# A nanobody against a Stenotrophomonas head-tail joining protein

The starting design is a 119-residue nanobody that sits against several strands of its target, a head-tail joining protein from Stenotrophomonas, and a loop between them. All structures and binding effects here are computed, not measured.

Target sequence: MSDADMAFADLHVDLFEVFGRDGTVRRGSADAVPVRVVIEQGVERYGTNGEVVATVTVLSFMSSQWVPSAGDVVAVGAWIKKVEVLDSDDGFVAKAVMYG

Starting design: EVQLVESGGGLVQPGGSLRLSCAASGRTFSLDSMGWFRQAPGQEREFVALIDLDEGLTDYSDSAKGRFTISRDNAKNTVYLQMNSLKPEDTGVYFCAATEPGQVDPQYWGQGTQVTVSS

Residues are numbered sequentially along each chain, without an antibody numbering scheme. The binder's CDR1 forms a salt bridge from Asp32 to target Lys81 and a hydrogen bond from Ser33 to the backbone of target Ala78. CDR2 lays Leu50 and Leu57 against the target around Ile80. CDR3 rests Val104 against target Arg21, Val76 and Trp79, while its Asp105 pairs with that arginine.

Each step makes one or more replacements in the incumbent, the best design so far.

## CDR3 and the surface around target Lys81

With Val104→Ile in place, the binder is predicted to match the incumbent. The longer side chain trades contact with target Arg21 for Ile39, keeping Val76, Trp79 and the backbone hydrogen bond to Ala78. Either branched hydrophobic residue seems to suit this patch, and valine stays.

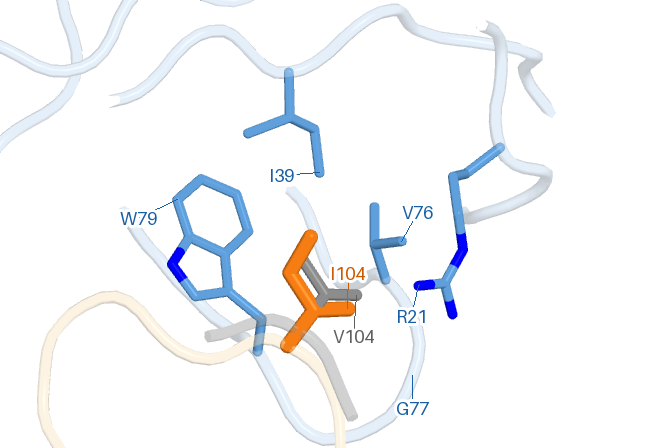
Val104→Ile near target Ile39, Val76 and Trp79, with the old side chain gray, the new one orange and target residues blue. The close-ups each come from a single predicted structure, whose polar contacts are dashed; the text counts only contacts that most of the models share.

The short version for Asp52→Leu/Glu55→Lys/Gly102→Thr: likely much worse binding. The complex cannot be modelled reliably, so the new contacts are unknown. In the incumbent, Glu55 pairs with target Lys82 and the Gly102 backbone bonds to target Gln41. Reversing a charge or restricting a glycine could each do harm, but the causes cannot be separated. All are dropped.

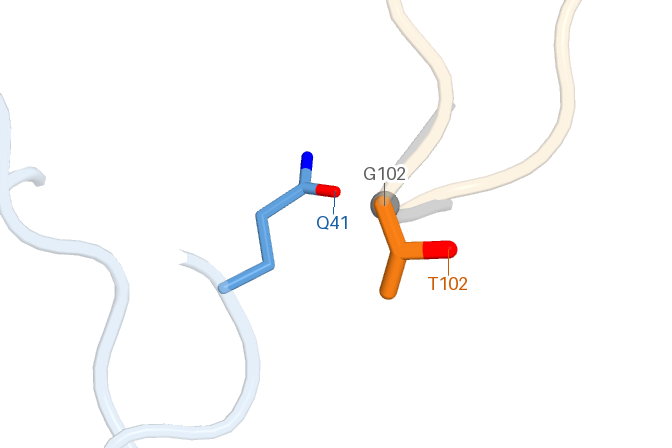
Gly102→Thr beside target Gln41, with the variant laid onto the earlier design's pose.

The binder with Ser33→Asp should bind the target less avidly than the incumbent. Serine's hydrogen bond to the target Ala78 backbone gives way to a salt bridge with target Lys81, which binder Asp52 now also engages. Binder Asp32 already serves that lysine, so clustering more acids there may not repay the lost bond. Serine stays.

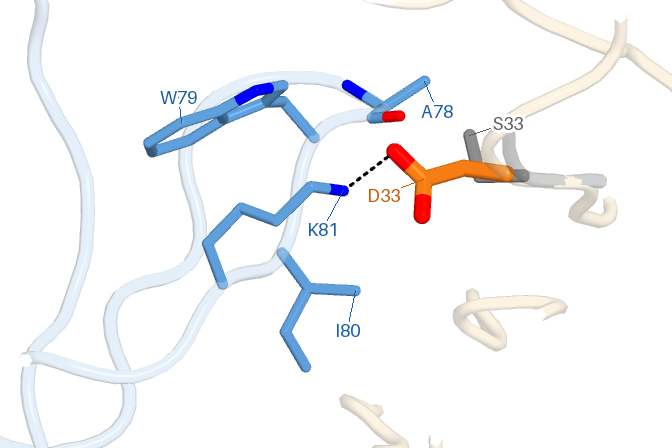
Ser33→Asp among target Ala78, Trp79, Ile80 and Lys81.

## CDR2 and its neighbours over target Ile80

On this prediction, Asp52→Ser would make binding stronger. Both side chains only graze target Ile80, but binder Leu57 gains contact with target Lys82. A small neutral residue is plausibly easier than a carboxylate to accommodate beside a hydrophobic side chain. This design becomes the incumbent.

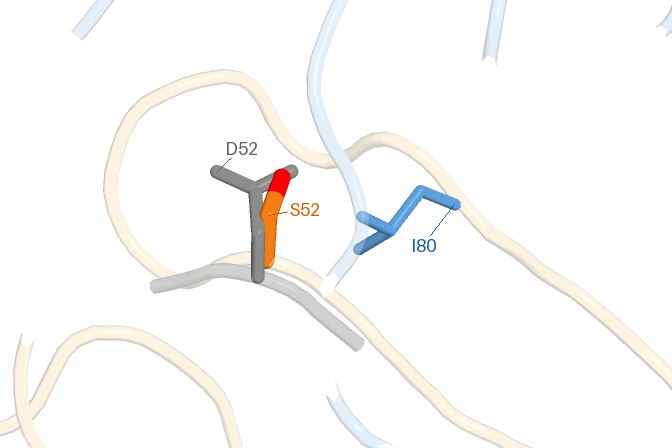
Asp52→Ser beside target Ile80.

With Leu50→Phe in place, the binder is predicted to fall far short of the incumbent. Leucine lies against both target Ala78 and Ile80, whereas phenylalanine keeps only Ala78. The rigid ring is probably too bulky for this space, so leucine is retained.

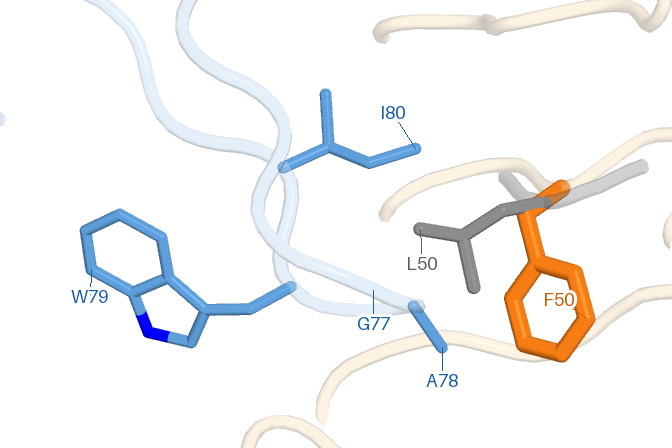
Leu50→Phe against target Gly77, Ala78, Trp79 and Ile80.

The short version for Leu57→Val/Asp59→Thr/Asp105→Glu: likely worse binding. Valine loses leucine's contact with target Lys81, threonine touches target Ile80 instead of Ala75, and glutamate fails to keep the salt bridge to target Arg21. Binder Asp54 and Glu55 pick up target Lys81 and Tyr99 respectively, apparently without compensating. No single replacement can be blamed, and none is kept.

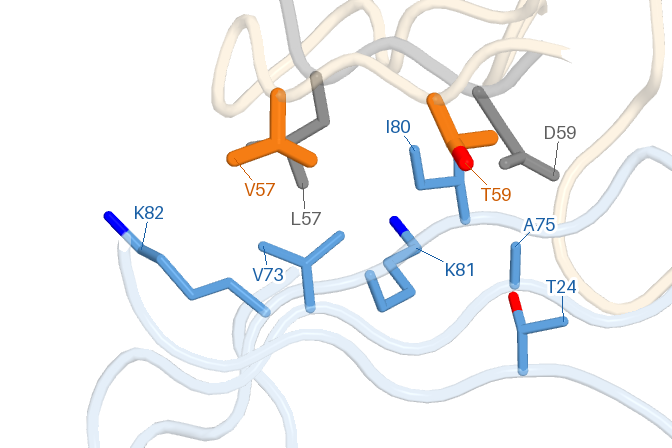
Leu57→Val/Asp59→Thr near target Val73, Ala75, Ile80 and Lys82.

The binder with Leu50→Ile/Asp59→Met/Val104→Ile should bind the target more avidly than the incumbent, and it takes over that role. Ile50 preserves the contacts with target Ala78 and Ile80. Ile104 again trades target Arg21 for Ile39, and adds a backbone hydrogen bond to Trp79.

Where Asp59 meets only target Ala75, methionine spreads across Thr24, Val25, Arg26, Val73, Val74 and Ala75. Framework Lys65 of the binder also gains a salt bridge to target Asp31. A flexible nonpolar chain suits such a broad strand surface, making Met59 a plausible contributor, though this step does not isolate it.

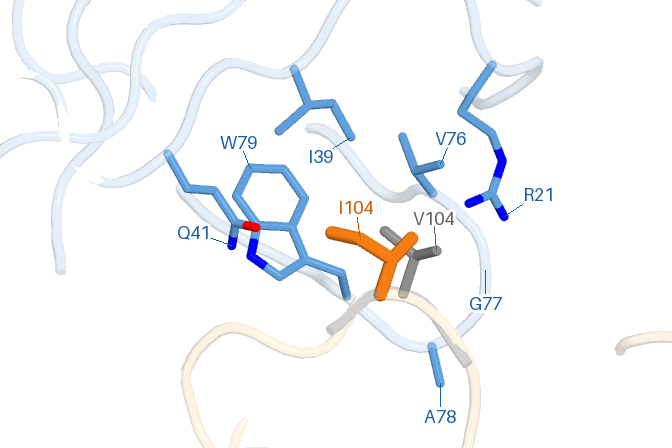
Val104→Ile among target Arg21, Ile39, Val76 and Trp79.

## Loop positions in CDR3 and CDR2

On this prediction, Pro101→Ile would make binding essentially no different. Neither residue holds a lasting contact with the target, so the new hydrophobic side chain has nothing there to cover. Proline stays.

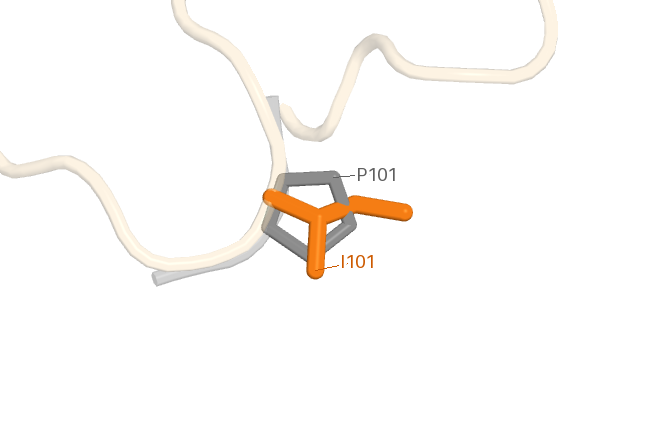
Pro101→Ile, with no target residue close enough to be drawn.

With Asp54→Ser in place, the binder is expected to roughly match the incumbent. Neither aspartate nor serine engages the target consistently here, which probably explains why removing the charge matters so little. The incumbent is unchanged.

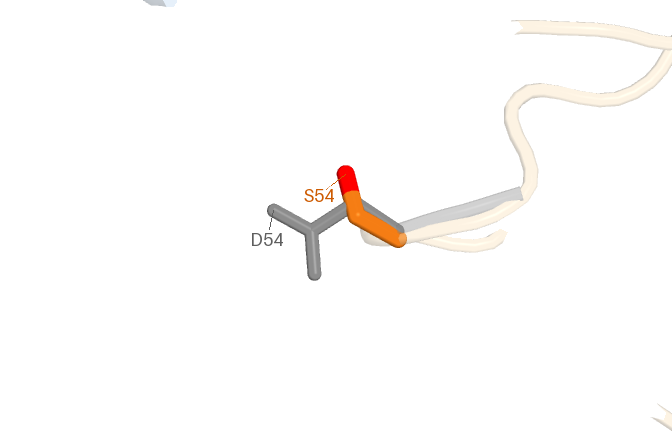
Asp54→Ser, with no target residue near enough to be shown.

The short version for Ser52→Lys: likely much worse binding. Where serine just brushes target Ile80, lysine presses against both Ile80 and Lys81, bringing its positive charge close to the target's own. Repulsion and added bulk probably outweigh the extra contact. Serine, the smallest residue tried here, is kept.

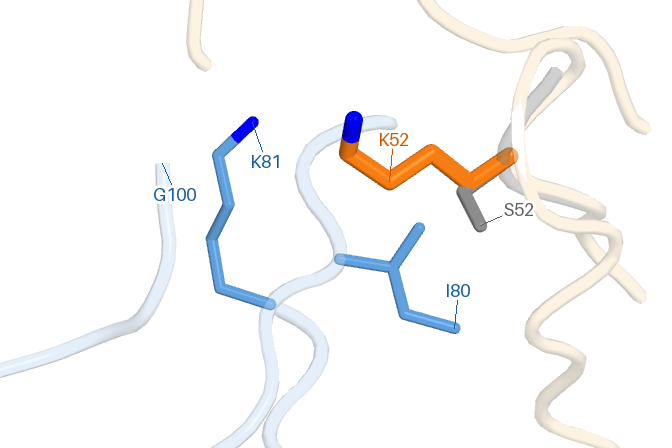
Ser52→Lys near target Ile80, Lys81 and Gly100.

## Around target Ala78 and the flanking strands

The binder with Pro106→Glu should bind the target less avidly than the incumbent. Glutamate keeps proline's contact with target Ala78 and adds a hydrogen bond to its backbone. However, binder Ile104 loses its own backbone bond to Ala78, while gaining contact with target Arg21. Proline's ring may help hold CDR3 in shape, and it stays.

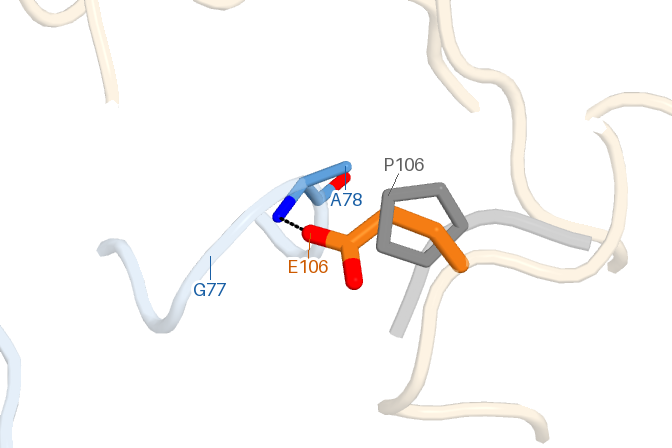
Pro106→Glu beside target Gly77 and Ala78.

On this prediction, Met59→Asp/Thr99→Asn/Gln103→Gly would make binding weaker. Aspartate hydrogen-bonds to target Thr24 and touches Ala75 but gives up the rest of methionine's footprint, and the bridge from binder Lys65 to target Asp31 disappears. Asn99 lies against target Ala78 as threonine does, and Gly103 loses a faint contact with target Gln41. Losing methionine is a plausible cause, though not an isolated one. The set is dropped.

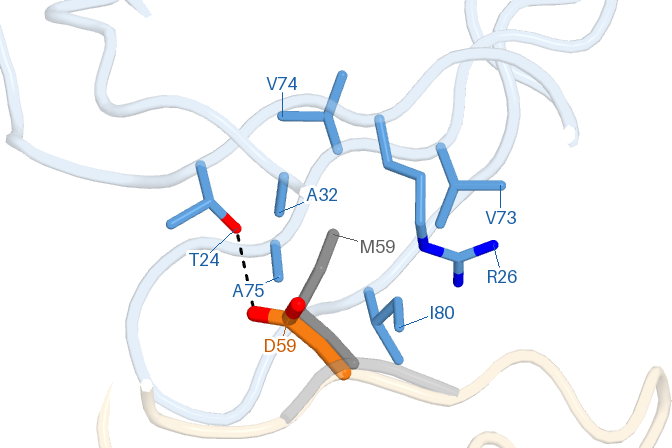
Met59→Asp near target Thr24, Arg26, Val73 and Ala75.

With Glu55→Asp/Leu57→Phe/Thr99→Asp in place, the binder is predicted to underperform the incumbent badly. No dependable binding geometry emerges. In the incumbent, Glu55 only skims target Lys82, Leu57 covers target Val73 and Ile80 through Lys82, and Thr99 meets target Ala78. A ring at 57 or a charge at 99 might disrupt that fit, but this is conjecture. Nothing is carried forward.

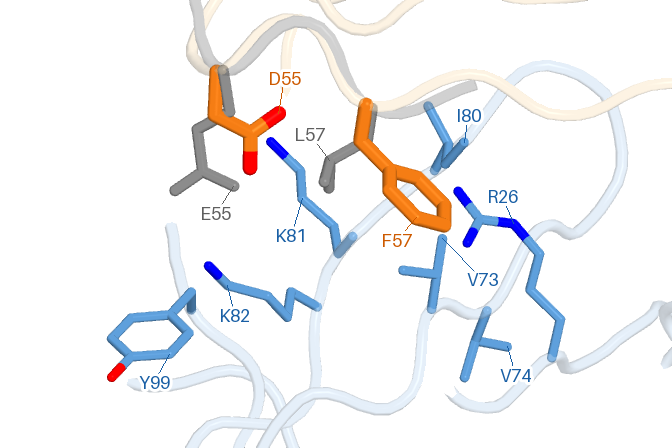
Leu57→Phe/Glu55→Asp near target Val73, Ile80 and Lys82, with the variant laid onto the earlier design's pose.

The short version for Thr99→Asn: likely better binding. Asparagine keeps threonine's contact with target Ala78 and adds a hydrogen bond to its backbone, which a neutral amide can do without burying a charge. This becomes the incumbent. The same replacement appeared alongside Met59→Asp/Gln103→Gly without making that bond, which suggests its companions were responsible for the earlier loss.

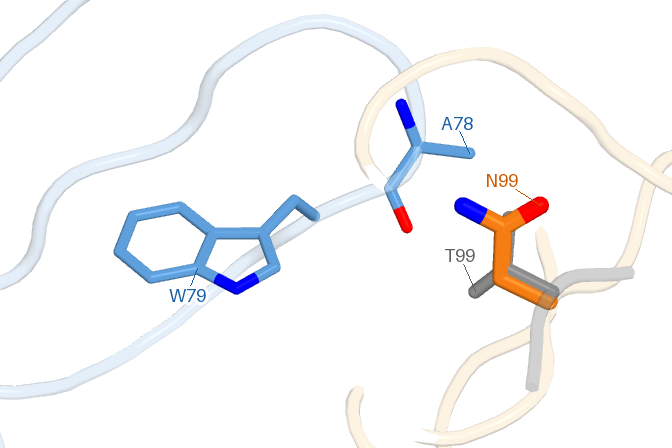
Thr99→Asn beside target Ala78 and Trp79.

The binder with Glu55→Arg should bind the target less avidly than the incumbent. Glutamate has no persistent partner at this stage, while arginine reaches target Tyr99. Elsewhere, binder Leu57 loses target Val73 and binder Asn99 loses its bond to target Ala78. A positive charge near target Lys81 and Lys82 may unsettle the fit, so glutamate stays.

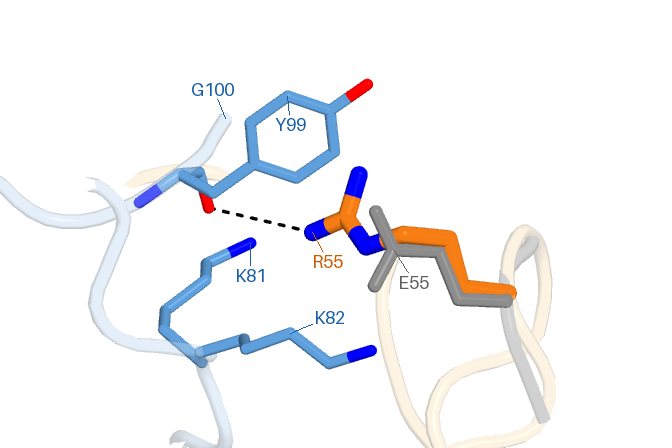
Glu55→Arg near target Lys81, Lys82 and Tyr99.

On this prediction, Ile104→Gln would make binding weaker. Glutamine touches the same target Ile39, Val76 and Trp79 and keeps the backbone bond to Ala78, but binder Asn99 loses its hydrogen bond. A polar amide probably suits this greasy patch less well than valine or isoleucine, even with the same neighbours. Isoleucine is retained.

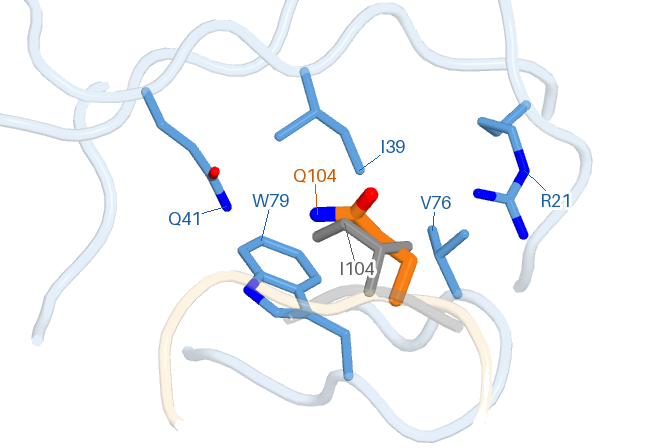
Ile104→Gln among target Ile39, Val76 and Trp79.

With Ile50→Thr in place, the binder is predicted to hold level with the incumbent. Threonine keeps target Ala78 and Ile80 and adds a hydrogen bond to the Ala78 backbone. Binder Phe37 and Phe47 also reach target Gly77, and Phe37 meets Ala78. In exchange, binder Asn99 and Ile104 lose their bonds to Ala78, and Pro106 loses contact with it. Gains and losses appear to cancel, and isoleucine stays.

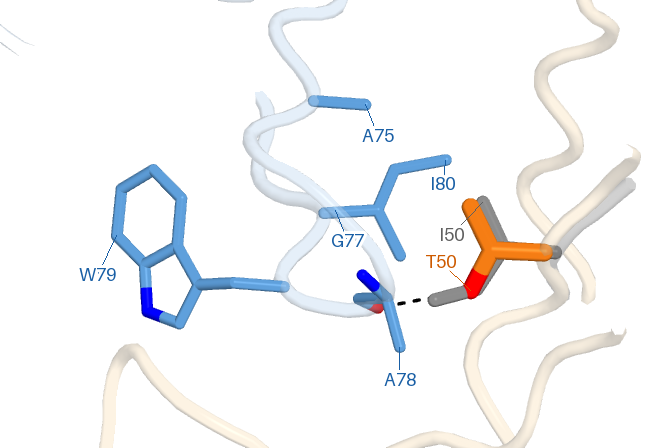
Ile50→Thr near target Gly77, Ala78 and Ile80.

The short version for Asp32→Met/Thr58→Trp/Asp105→Ser: likely much worse binding. The binder cannot be placed on the target with any certainty. These replacements remove the acids that pair with target Lys81 and Arg21, and add a large ring where the binder's backbone bonds to target Arg26. Any of them could matter, and all are discarded.

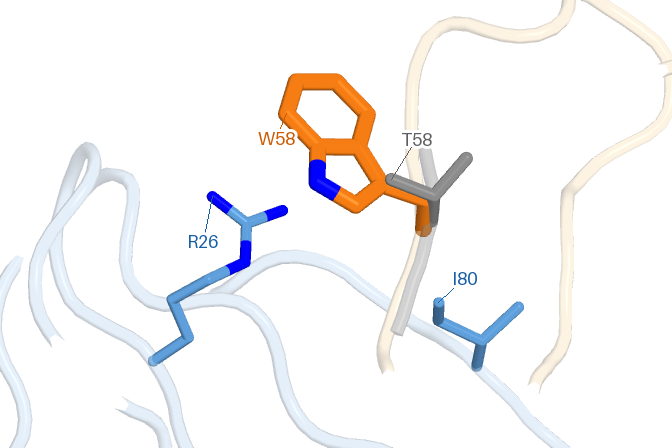
Thr58→Trp near target Arg26 and Ile80.

The binder with Pro106→Gly should bind the target less avidly than the incumbent. Glycine retains only a trace of proline's contact with target Ala78, although binder Phe37 and Ile50 gain contacts with target Ala78 and Trp79 respectively. As with glutamate, losing the ring may loosen CDR3, so proline remains.

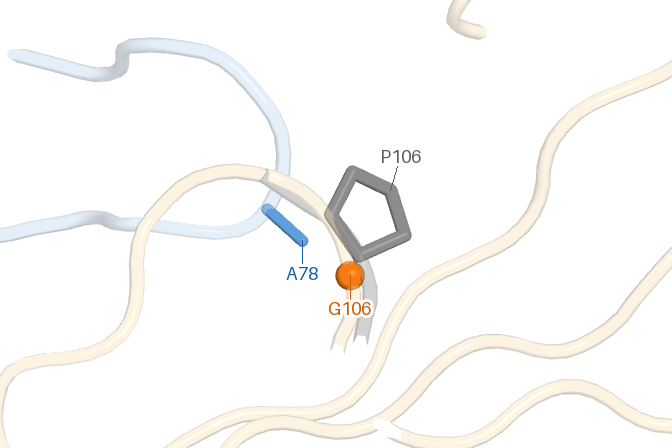
Pro106→Gly beside target Ala78.

## The whole interface

The best design overall carries Leu50→Ile/Asp52→Ser/Asp59→Met/Thr99→Asn/Val104→Ile. It is predicted to bind far better than the starting design, with a confidently modelled interface.

Final design: EVQLVESGGGLVQPGGSLRLSCAASGRTFSLDSMGWFRQAPGQEREFVAIISLDEGLTMYSDSAKGRFTISRDNAKNTVYLQMNSLKPEDTGVYFCAANEPGQIDPQYWGQGTQVTVSS

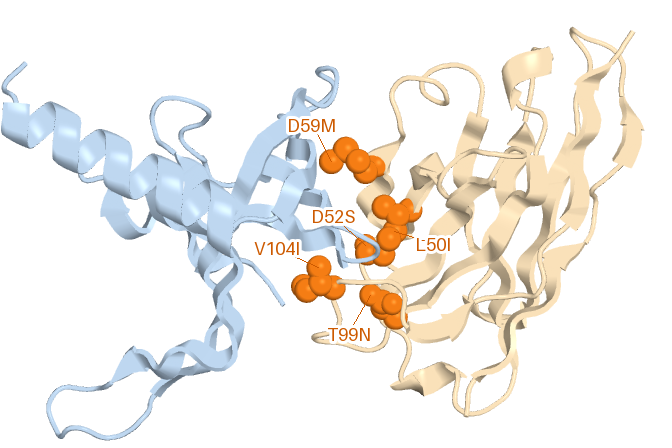
The final complex, with the target pale blue, the binder pale orange and side chains that differ from the start as orange spheres.

The predictions favor a binder that surrounds target Ala78, with neutral hydrogen-bonding side chains at binder positions 33 and 99, backbone pairing from 104, and proline at 106. Around that centre they favor a modestly sized residue at 50, valine or isoleucine at 104, and a small neutral serine at 52.

The best design also lays Leu57 and Met59 across the target's strands and bonds its backbone at 58 and 102 to target Arg26 and Gln41. Its Asp32, Asp105 and Lys65 pair with target Lys81, Arg21 and Asp31 respectively. These features look worth keeping, though none is tested alone. Binder positions 54 and 101 appear tolerant of change.

The predictions disfavor an aromatic ring at binder position 50, an acid at 33, a polar amide at 104, the loss of Pro106, and positive charges at 52 or 55, near the target's lysines.